Changing a nanobody against an ArsR/SmtB family transcription factor

The target is an ArsR/SmtB family transcription factor from Oceanospirillales: MTENQLQSDTPTFGTEAARLFRCLGDSTRLSLMLLIQEQGELCVCELTEALQLSQPKISRHLAQLRQCGLVEDRRQGQWVFYRLPDSLPGWMGRVLAATAAGQARMIEPAIQRLEVMQNRPERCC

The starting nanobody, numbered sequentially along its chain, is: QVQLVESGGGSVQAGGSLRLSCAASGSTSIIKTYGWFRQAPGKEREGVAALNVLTGATYYANSVKGRFTVSLDNAKNTVYLQMNSLKPEDTALYYCAASEDRGLRRLLKGNVDYWGQGTQVTVSA

Folding the sequences together gives this model.
Amino acid sequence: MTENQLQSDTPTFGTEAARLFRCLGDSTRLSLMLLIQEQGELCVCELTEALQLSQPKISRHLAQLRQCGLVEDRRQGQWVFYRLPDSLPGWMGRVLAATAAGQARMIEPAIQRLEVMQNRPERCC
Amino acid sequence: QVQLVESGGGSVQAGGSLRLSCAASGSTSIIKTYGWFRQAPGKEREGVAALNVLTGATYYANSVKGRFTVSLDNAKNTVYLQMNSLKPEDTALYYCAASEDRGLRRLLKGNVDYWGQGTQVTVSA
């Protein structure tokens, strides 16, 4: 009747979640995640326009997010698009959705810049 | 192909509630976003709510925010629109929409791959 599921040979509960939240614990990476969720997928050129940050900085943060398992890339012709992986844990999806609902102001200027941006890559279906 | 069939429309007094349903059938695994649109007589069709299938993230038009809730039952491939605190200006033909595109705002701006036939909602003073 005692819980013995906390023994050391079981998965380290909380360690993986803490790692994911540490990955999200940066204003740029959180903004990237919220933008990608809202827009479905975005390329680096769109993200640099949206956030008004340099391409090397955007690329570095995307690499960190990919290493955490929070984004994946999709290639189409000469373009690389970043999107949420289909394997994203359901609870993390709900965290991002709740964050987007509660912090919509955080990315609204970036969304407005995307809406008027010229020469965005076409997303063929 | 995907077919969308709405139900749940009807007449209600102002301040009342209605719940619309949209049953999706066919190749539904390709759908990435669902949404609801409405068209009042003599007006253009406008997007009112959207939902991302992967994360459950939602986006609402300002005119319905706080009153309407979109949700998805993935097991039944059924999308719902819970409409509370209804006003006469909510009177319209309501359409279910779906897209293979992941972008919530793009869906609501008319990037729609599949449309339902519509269900009438009438709100009397």

Every structure and effect on binding described here comes from computation, not from experiment.

The first trial is K109Y, in the nanobody's CDR3 loop, where the lysine forms a salt bridge with the target's E115. The change is predicted to weaken binding sharply. Tyrosine only grazes E115, and the nanobody's L54 also loses contact with the target's D86. Removing the positive charge opposite a glutamate is the likely cost. The starting design remains the parent sequence.

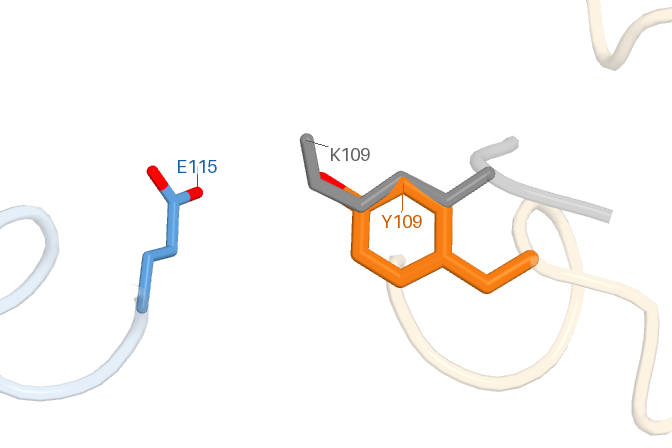
K109Y beside the target's E115, with the old side chain gray, the new one orange and target residues blue. Dashes in these pictures mark polar contacts in a single prediction; the text follows the consensus of the predictions, so the two can differ.

Next comes N52F+L104Q+R106T. N52, in CDR2, brushes the target's Q37, while in CDR3, L104 brushes E38 and R106 hydrogen-bonds to the Q39 backbone, close to the target's similarly charged R120 and R123. The calculation favors the combination, which becomes the parent sequence. F52 rests against Q37, Q104 makes a backbone-to-backbone hydrogen bond with E38, and T106 keeps the bond to Q39. Better packing or less charge repulsion could be responsible, but this trial cannot separate them.

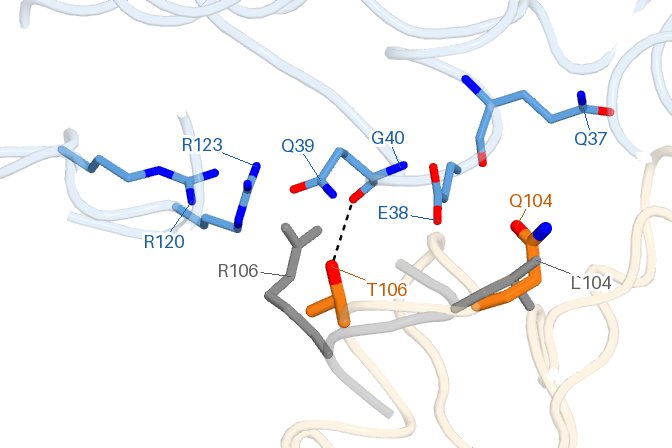
R106T and L104Q with the target's Q37, E38, Q39, G40, R120 and R123.

L54R+T106N alters the CDR2 leucine that lies against the target's L84 and D86, and the threonine bonded to the Q39 backbone. The pair is predicted to be very damaging, and the variant cannot be placed reliably on the target. Arginine might seem a good partner for D86, but a long, charged side chain may fit poorly beside L84. The asparagine could also contribute.

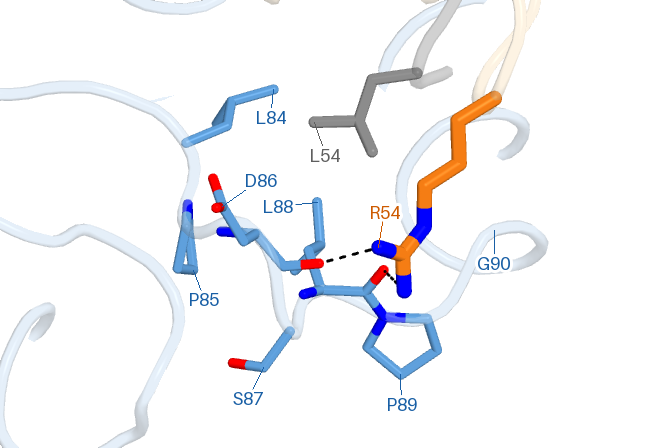
L54R beside the target's stretch from L84 to G90.

F52L+L54V+A57S stays within CDR2. F52 contacts the target's Q37, L54 meets L84 and D86, and A57 sits against Q37 and A97. The modelled interaction gets much weaker, with no dependable binding geometry. Two side chains shrink and the third turns polar, so together they probably give up too much nonpolar contact.

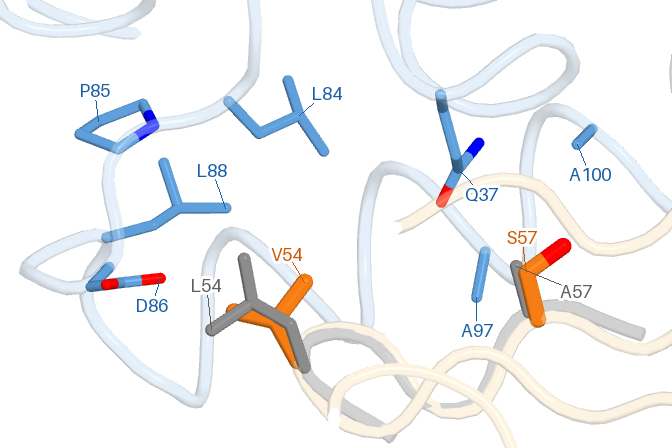
L54V and A57S with target residues including Q37, L84, D86 and A97.

Y59M replaces a CDR2 tyrosine that only skims the target's E38. It is disfavored by the calculation. Methionine does settle against E38, and the nanobody's G103 gains a backbone hydrogen bond with Q39. However, the nanobody's R102 loses its packing against G40 and R83 and now lies near the target's positive R123. That shift in CDR3 may outweigh the local gain.

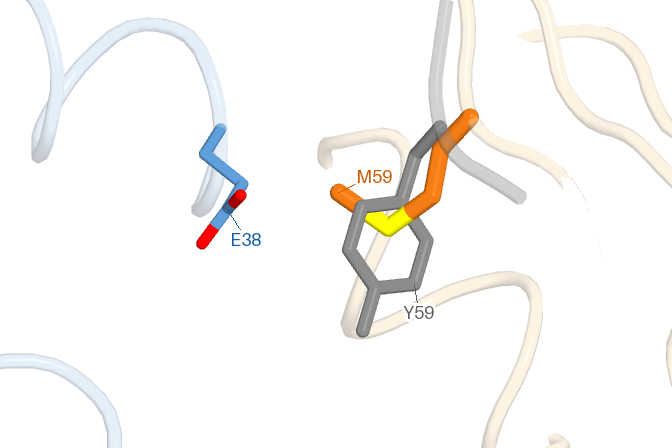
Y59M next to the target's E38.

Q104L restores the original leucine at a CDR3 position whose backbone hydrogen-bonds to that of the target's E38. This is predicted to be advantageous, and the variant takes over as the parent sequence. The bond persists, as it does not need a particular side chain, so the contacts do not explain the gain. The result does suggest that glutamine was not the helpful part of the earlier triple change.

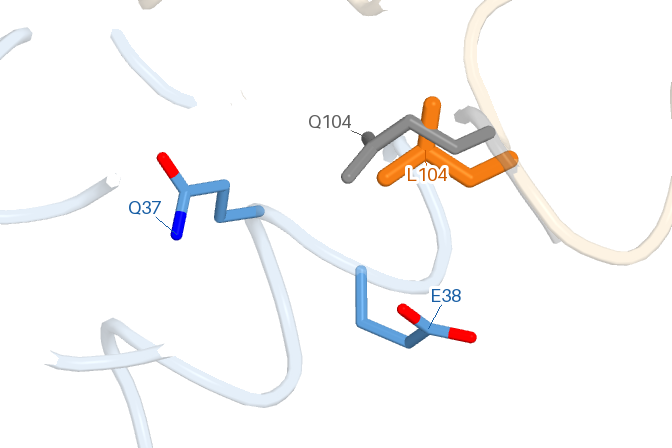
Q104L alongside the target's Q37 and E38.

In G56Y+D101R+R105H, the CDR2 glycine lightly touches the target's A97, and D101 in CDR3 has no lasting contact. R105 lies against E38 and I111 and forms salt bridges with E38 and E108. The set is predicted to be tolerated, with no clear gain, so the parent sequence stays. Y56 still only grazes A97, R101 brushes R123, and H105 trades the arginine's contacts for a hydrogen bond to E115. Those salt bridges appear dispensable here, although the other changes could be masking a cost.

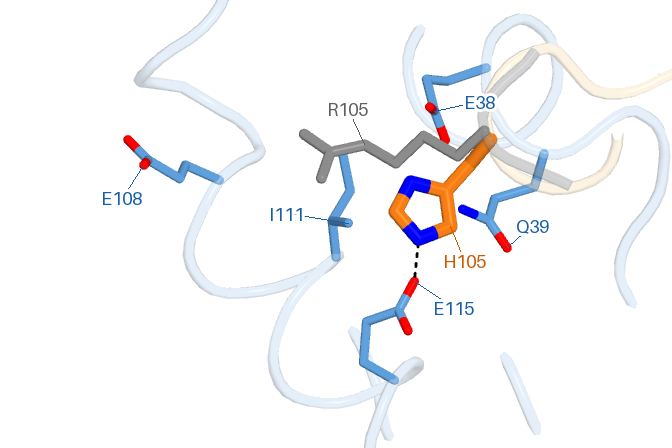
R105H with the target's E38, Q39, E108, I111 and E115.

T55H+A57L returns to CDR2, where T55 hydrogen-bonds to the target's Q37 and nestles against Q37 and G93, and A57 contacts Q37 and A97. The calculation strongly disfavors the pair and finds no convincing complex. Both replacements are bulkier. A helix face presenting glycine and alanine lets a partner come very close, so crowding is a plausible cause.

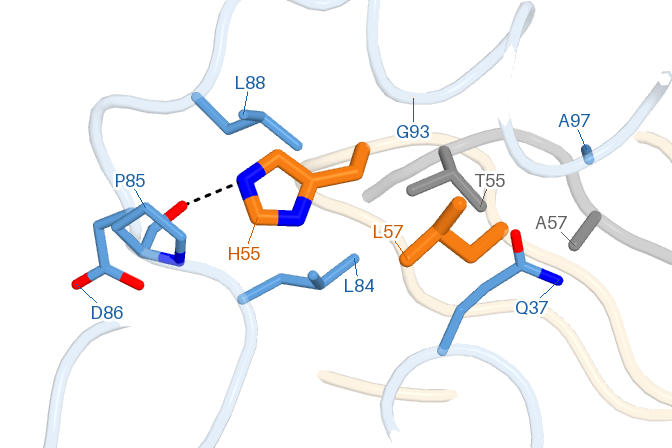
T55H and A57L with target residues including Q37, G93 and A97.

T55S+G103N+R105K spans both loops. It alters the threonine held against the target's Q37 and G93, a glycine that skims E38, Q39 and G40, and the arginine paired with E38 and E108. Binding is predicted to weaken greatly, and the nanobody's placement becomes uncertain. Serine keeps the hydroxyl and lysine the charge, but the lost threonine methyl or a side chain added where glycine sat might disturb the fit. No single change can be blamed.

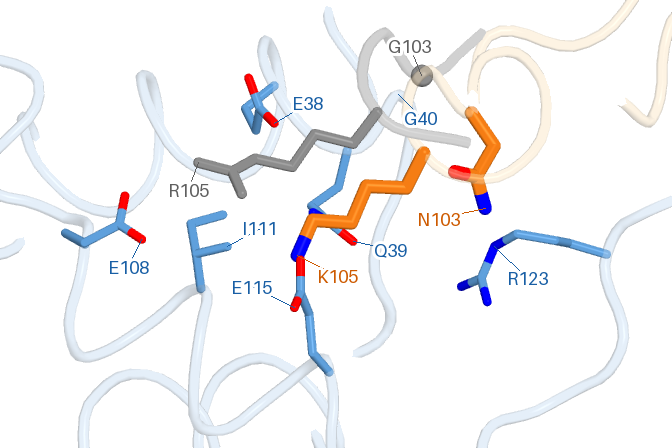
R105K and G103N laid onto the parent's pose, with target residues including E38, Q39, G40 and E108.

L54T changes only the leucine resting on the target's L84 and D86. The modelled interaction becomes far weaker, without a trustworthy arrangement of the two proteins. Threonine is shorter, more polar and branched nearer the backbone, so it probably cannot fill the same space. This isolates position 54 as sensitive, and fits the earlier variants carrying arginine or valine there.

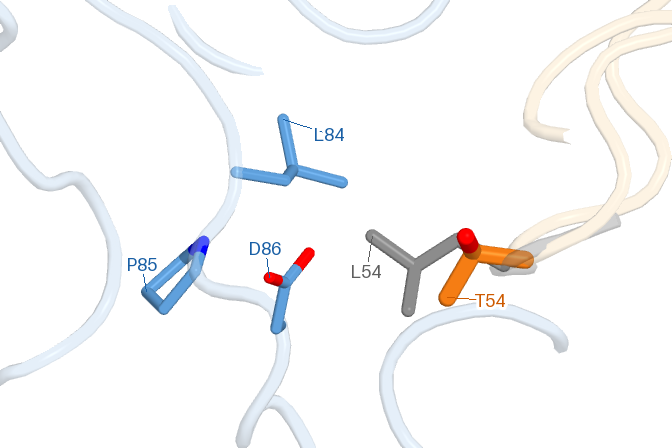
L54T facing the target's L84, P85 and D86.

L54A+R102N+G103D involves the same leucine, the glycine beside the target's E38 to G40, and R102 in CDR3. That arginine lies along G40 and R83, despite sharing R83's charge, hydrogen-bonds to the L84 backbone and forms a salt bridge with D86. The prediction is a large loss of binding, with no reliable docking. Alanine offers less packing, asparagine cannot form the salt bridge, and aspartate would bring negative charge near E38. Any of these could matter.

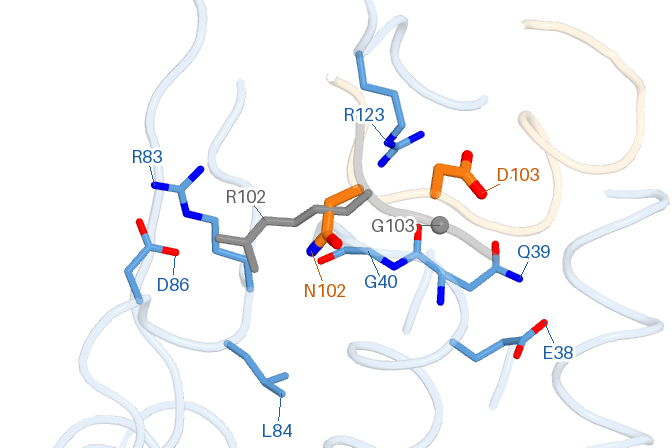
R102N and G103D laid onto the parent's pose, with target residues including E38, G40, R83, L84 and D86.

R102T+R105N replaces the CDR3 arginines that pair with the target's D86 and with E38 and E108, respectively. This is predicted to be severely damaging, and no well-defined complex emerges. Short, neutral side chains cannot make those salt bridges. Since histidine was tolerated at 105 in another combination, R102 may be the greater loss.

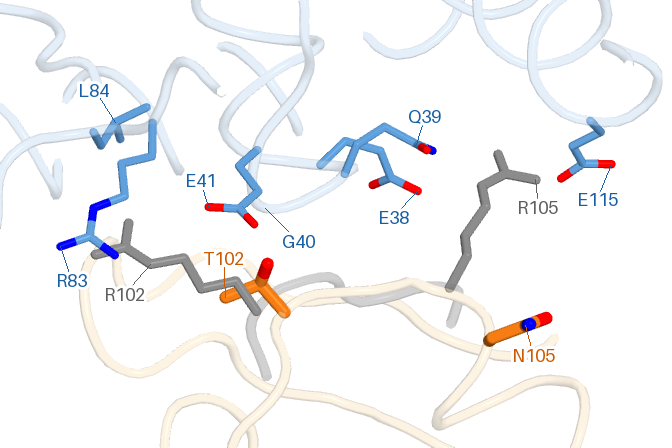
R102T and R105N laid onto the parent's pose, with target residues including E38, G40, R83, L84 and E115.

T106R+L107F changes neighboring CDR3 residues, neither of which holds a steady target contact in the current parent sequence. The pair is predicted to strengthen binding and is carried forward. R106 hydrogen-bonds to the target's Q39 backbone again, despite the nearby positive R123, while F107 makes no lasting contact. The restored bond may help, or phenylalanine may support the loop's shape. Either way, charge repulsion at 106 now looks like a minor concern.

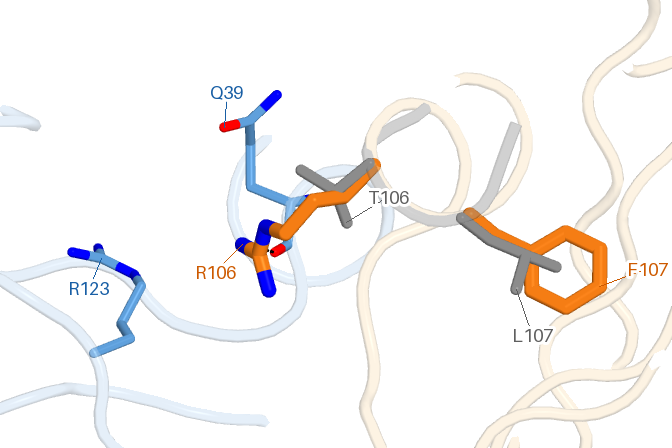
T106R and L107F near the target's Q39 and R123.

T55I+R102K alters the threonine bonded to the target's Q37 and the arginine that reaches both D86 and the L84 backbone. The calculation disfavors it heavily and cannot settle on a binding mode. Isoleucine keeps threonine's branching but lacks its hydroxyl. Lysine keeps the charge but lacks arginine's broad, flat end, which can bond to several partners at once. Either loss could account for the result.

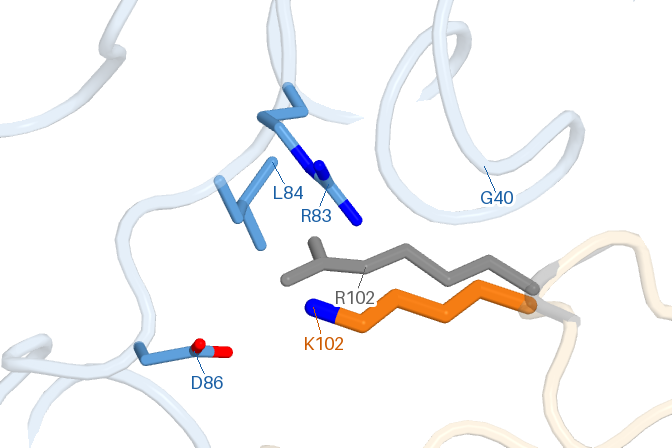
R102K laid onto the parent's pose, with the target's G40, R83, L84 and D86.

E100P+K109G changes a CDR3 glutamate with no steady target contact and the lysine paired with the target's E115. The modelled interaction gets weaker. Neither new residue holds on to the target, although the nanobody's R105 picks up a salt bridge with E115. That may partly cover for the missing lysine, while proline and glycine could also alter the loop's shape.

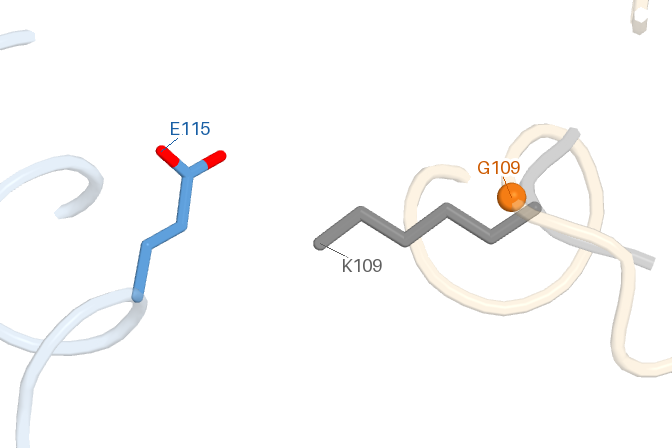
K109G opposite the target's E115.

S99A+K109R changes that same salt-bridging lysine, along with a CDR3 serine that has no regular target contact. Predicted binding is essentially unchanged, and the parent sequence is kept. A99 likewise makes no steady contact, and R109 preserves the salt bridge with the target's E115. Set beside the tyrosine and glycine variants, this suggests that positive charge is what counts at 109.

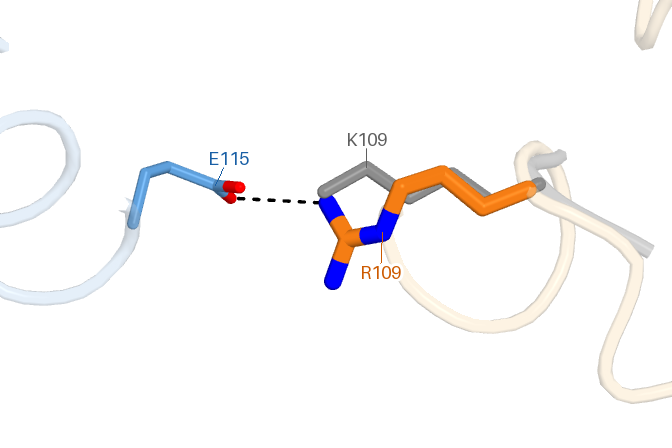
K109R beside the target's E115.

The best design overall is the parent sequence produced by T106R+L107F: QVQLVESGGGSVQAGGSLRLSCAASGSTSIIKTYGWFRQAPGKEREGVAALFVLTGATYYANSVKGRFTVSLDNAKNTVYLQMNSLKPEDTALYYCAASEDRGLRRFLKGNVDYWGQGTQVTVSA

With positions 104 and 106 back at their original residues, it differs from the start only by N52F+L107F, yet it is predicted to bind far more strongly, in a confidently modelled complex. F52 adds direct packing against the target, but neither change was tried alone.

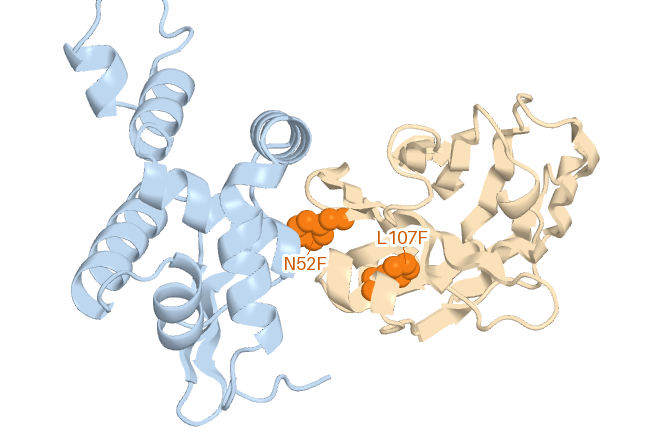
The whole final complex, with the target pale blue, the nanobody pale orange and the side chains that differ from the start as orange spheres.

For this target, the predictions favor a close-fitting CDR2. That means leucine at 54 against the target's L84 and D86, phenylalanine at 52 against Q37, and the small T55 and A57 facing Q37, G93 and A97, with threonine's hydroxyl available to Q37. Tyrosine is preferred to methionine at 59.

In CDR3, they favor arginine at 102 to reach the target's D86 and L84 backbone, and lysine or arginine at 109 opposite E115. L104 and R106 bond to the backbone at E38 and Q39, with F107 alongside. R105 suits the acidic E38 and E108, though it appears more negotiable. The changes to avoid are shortening L54 or making it polar, and removing the charge at 109. Replacing T55, A57, R102 or G103 also looks risky, although that evidence comes only from combined changes.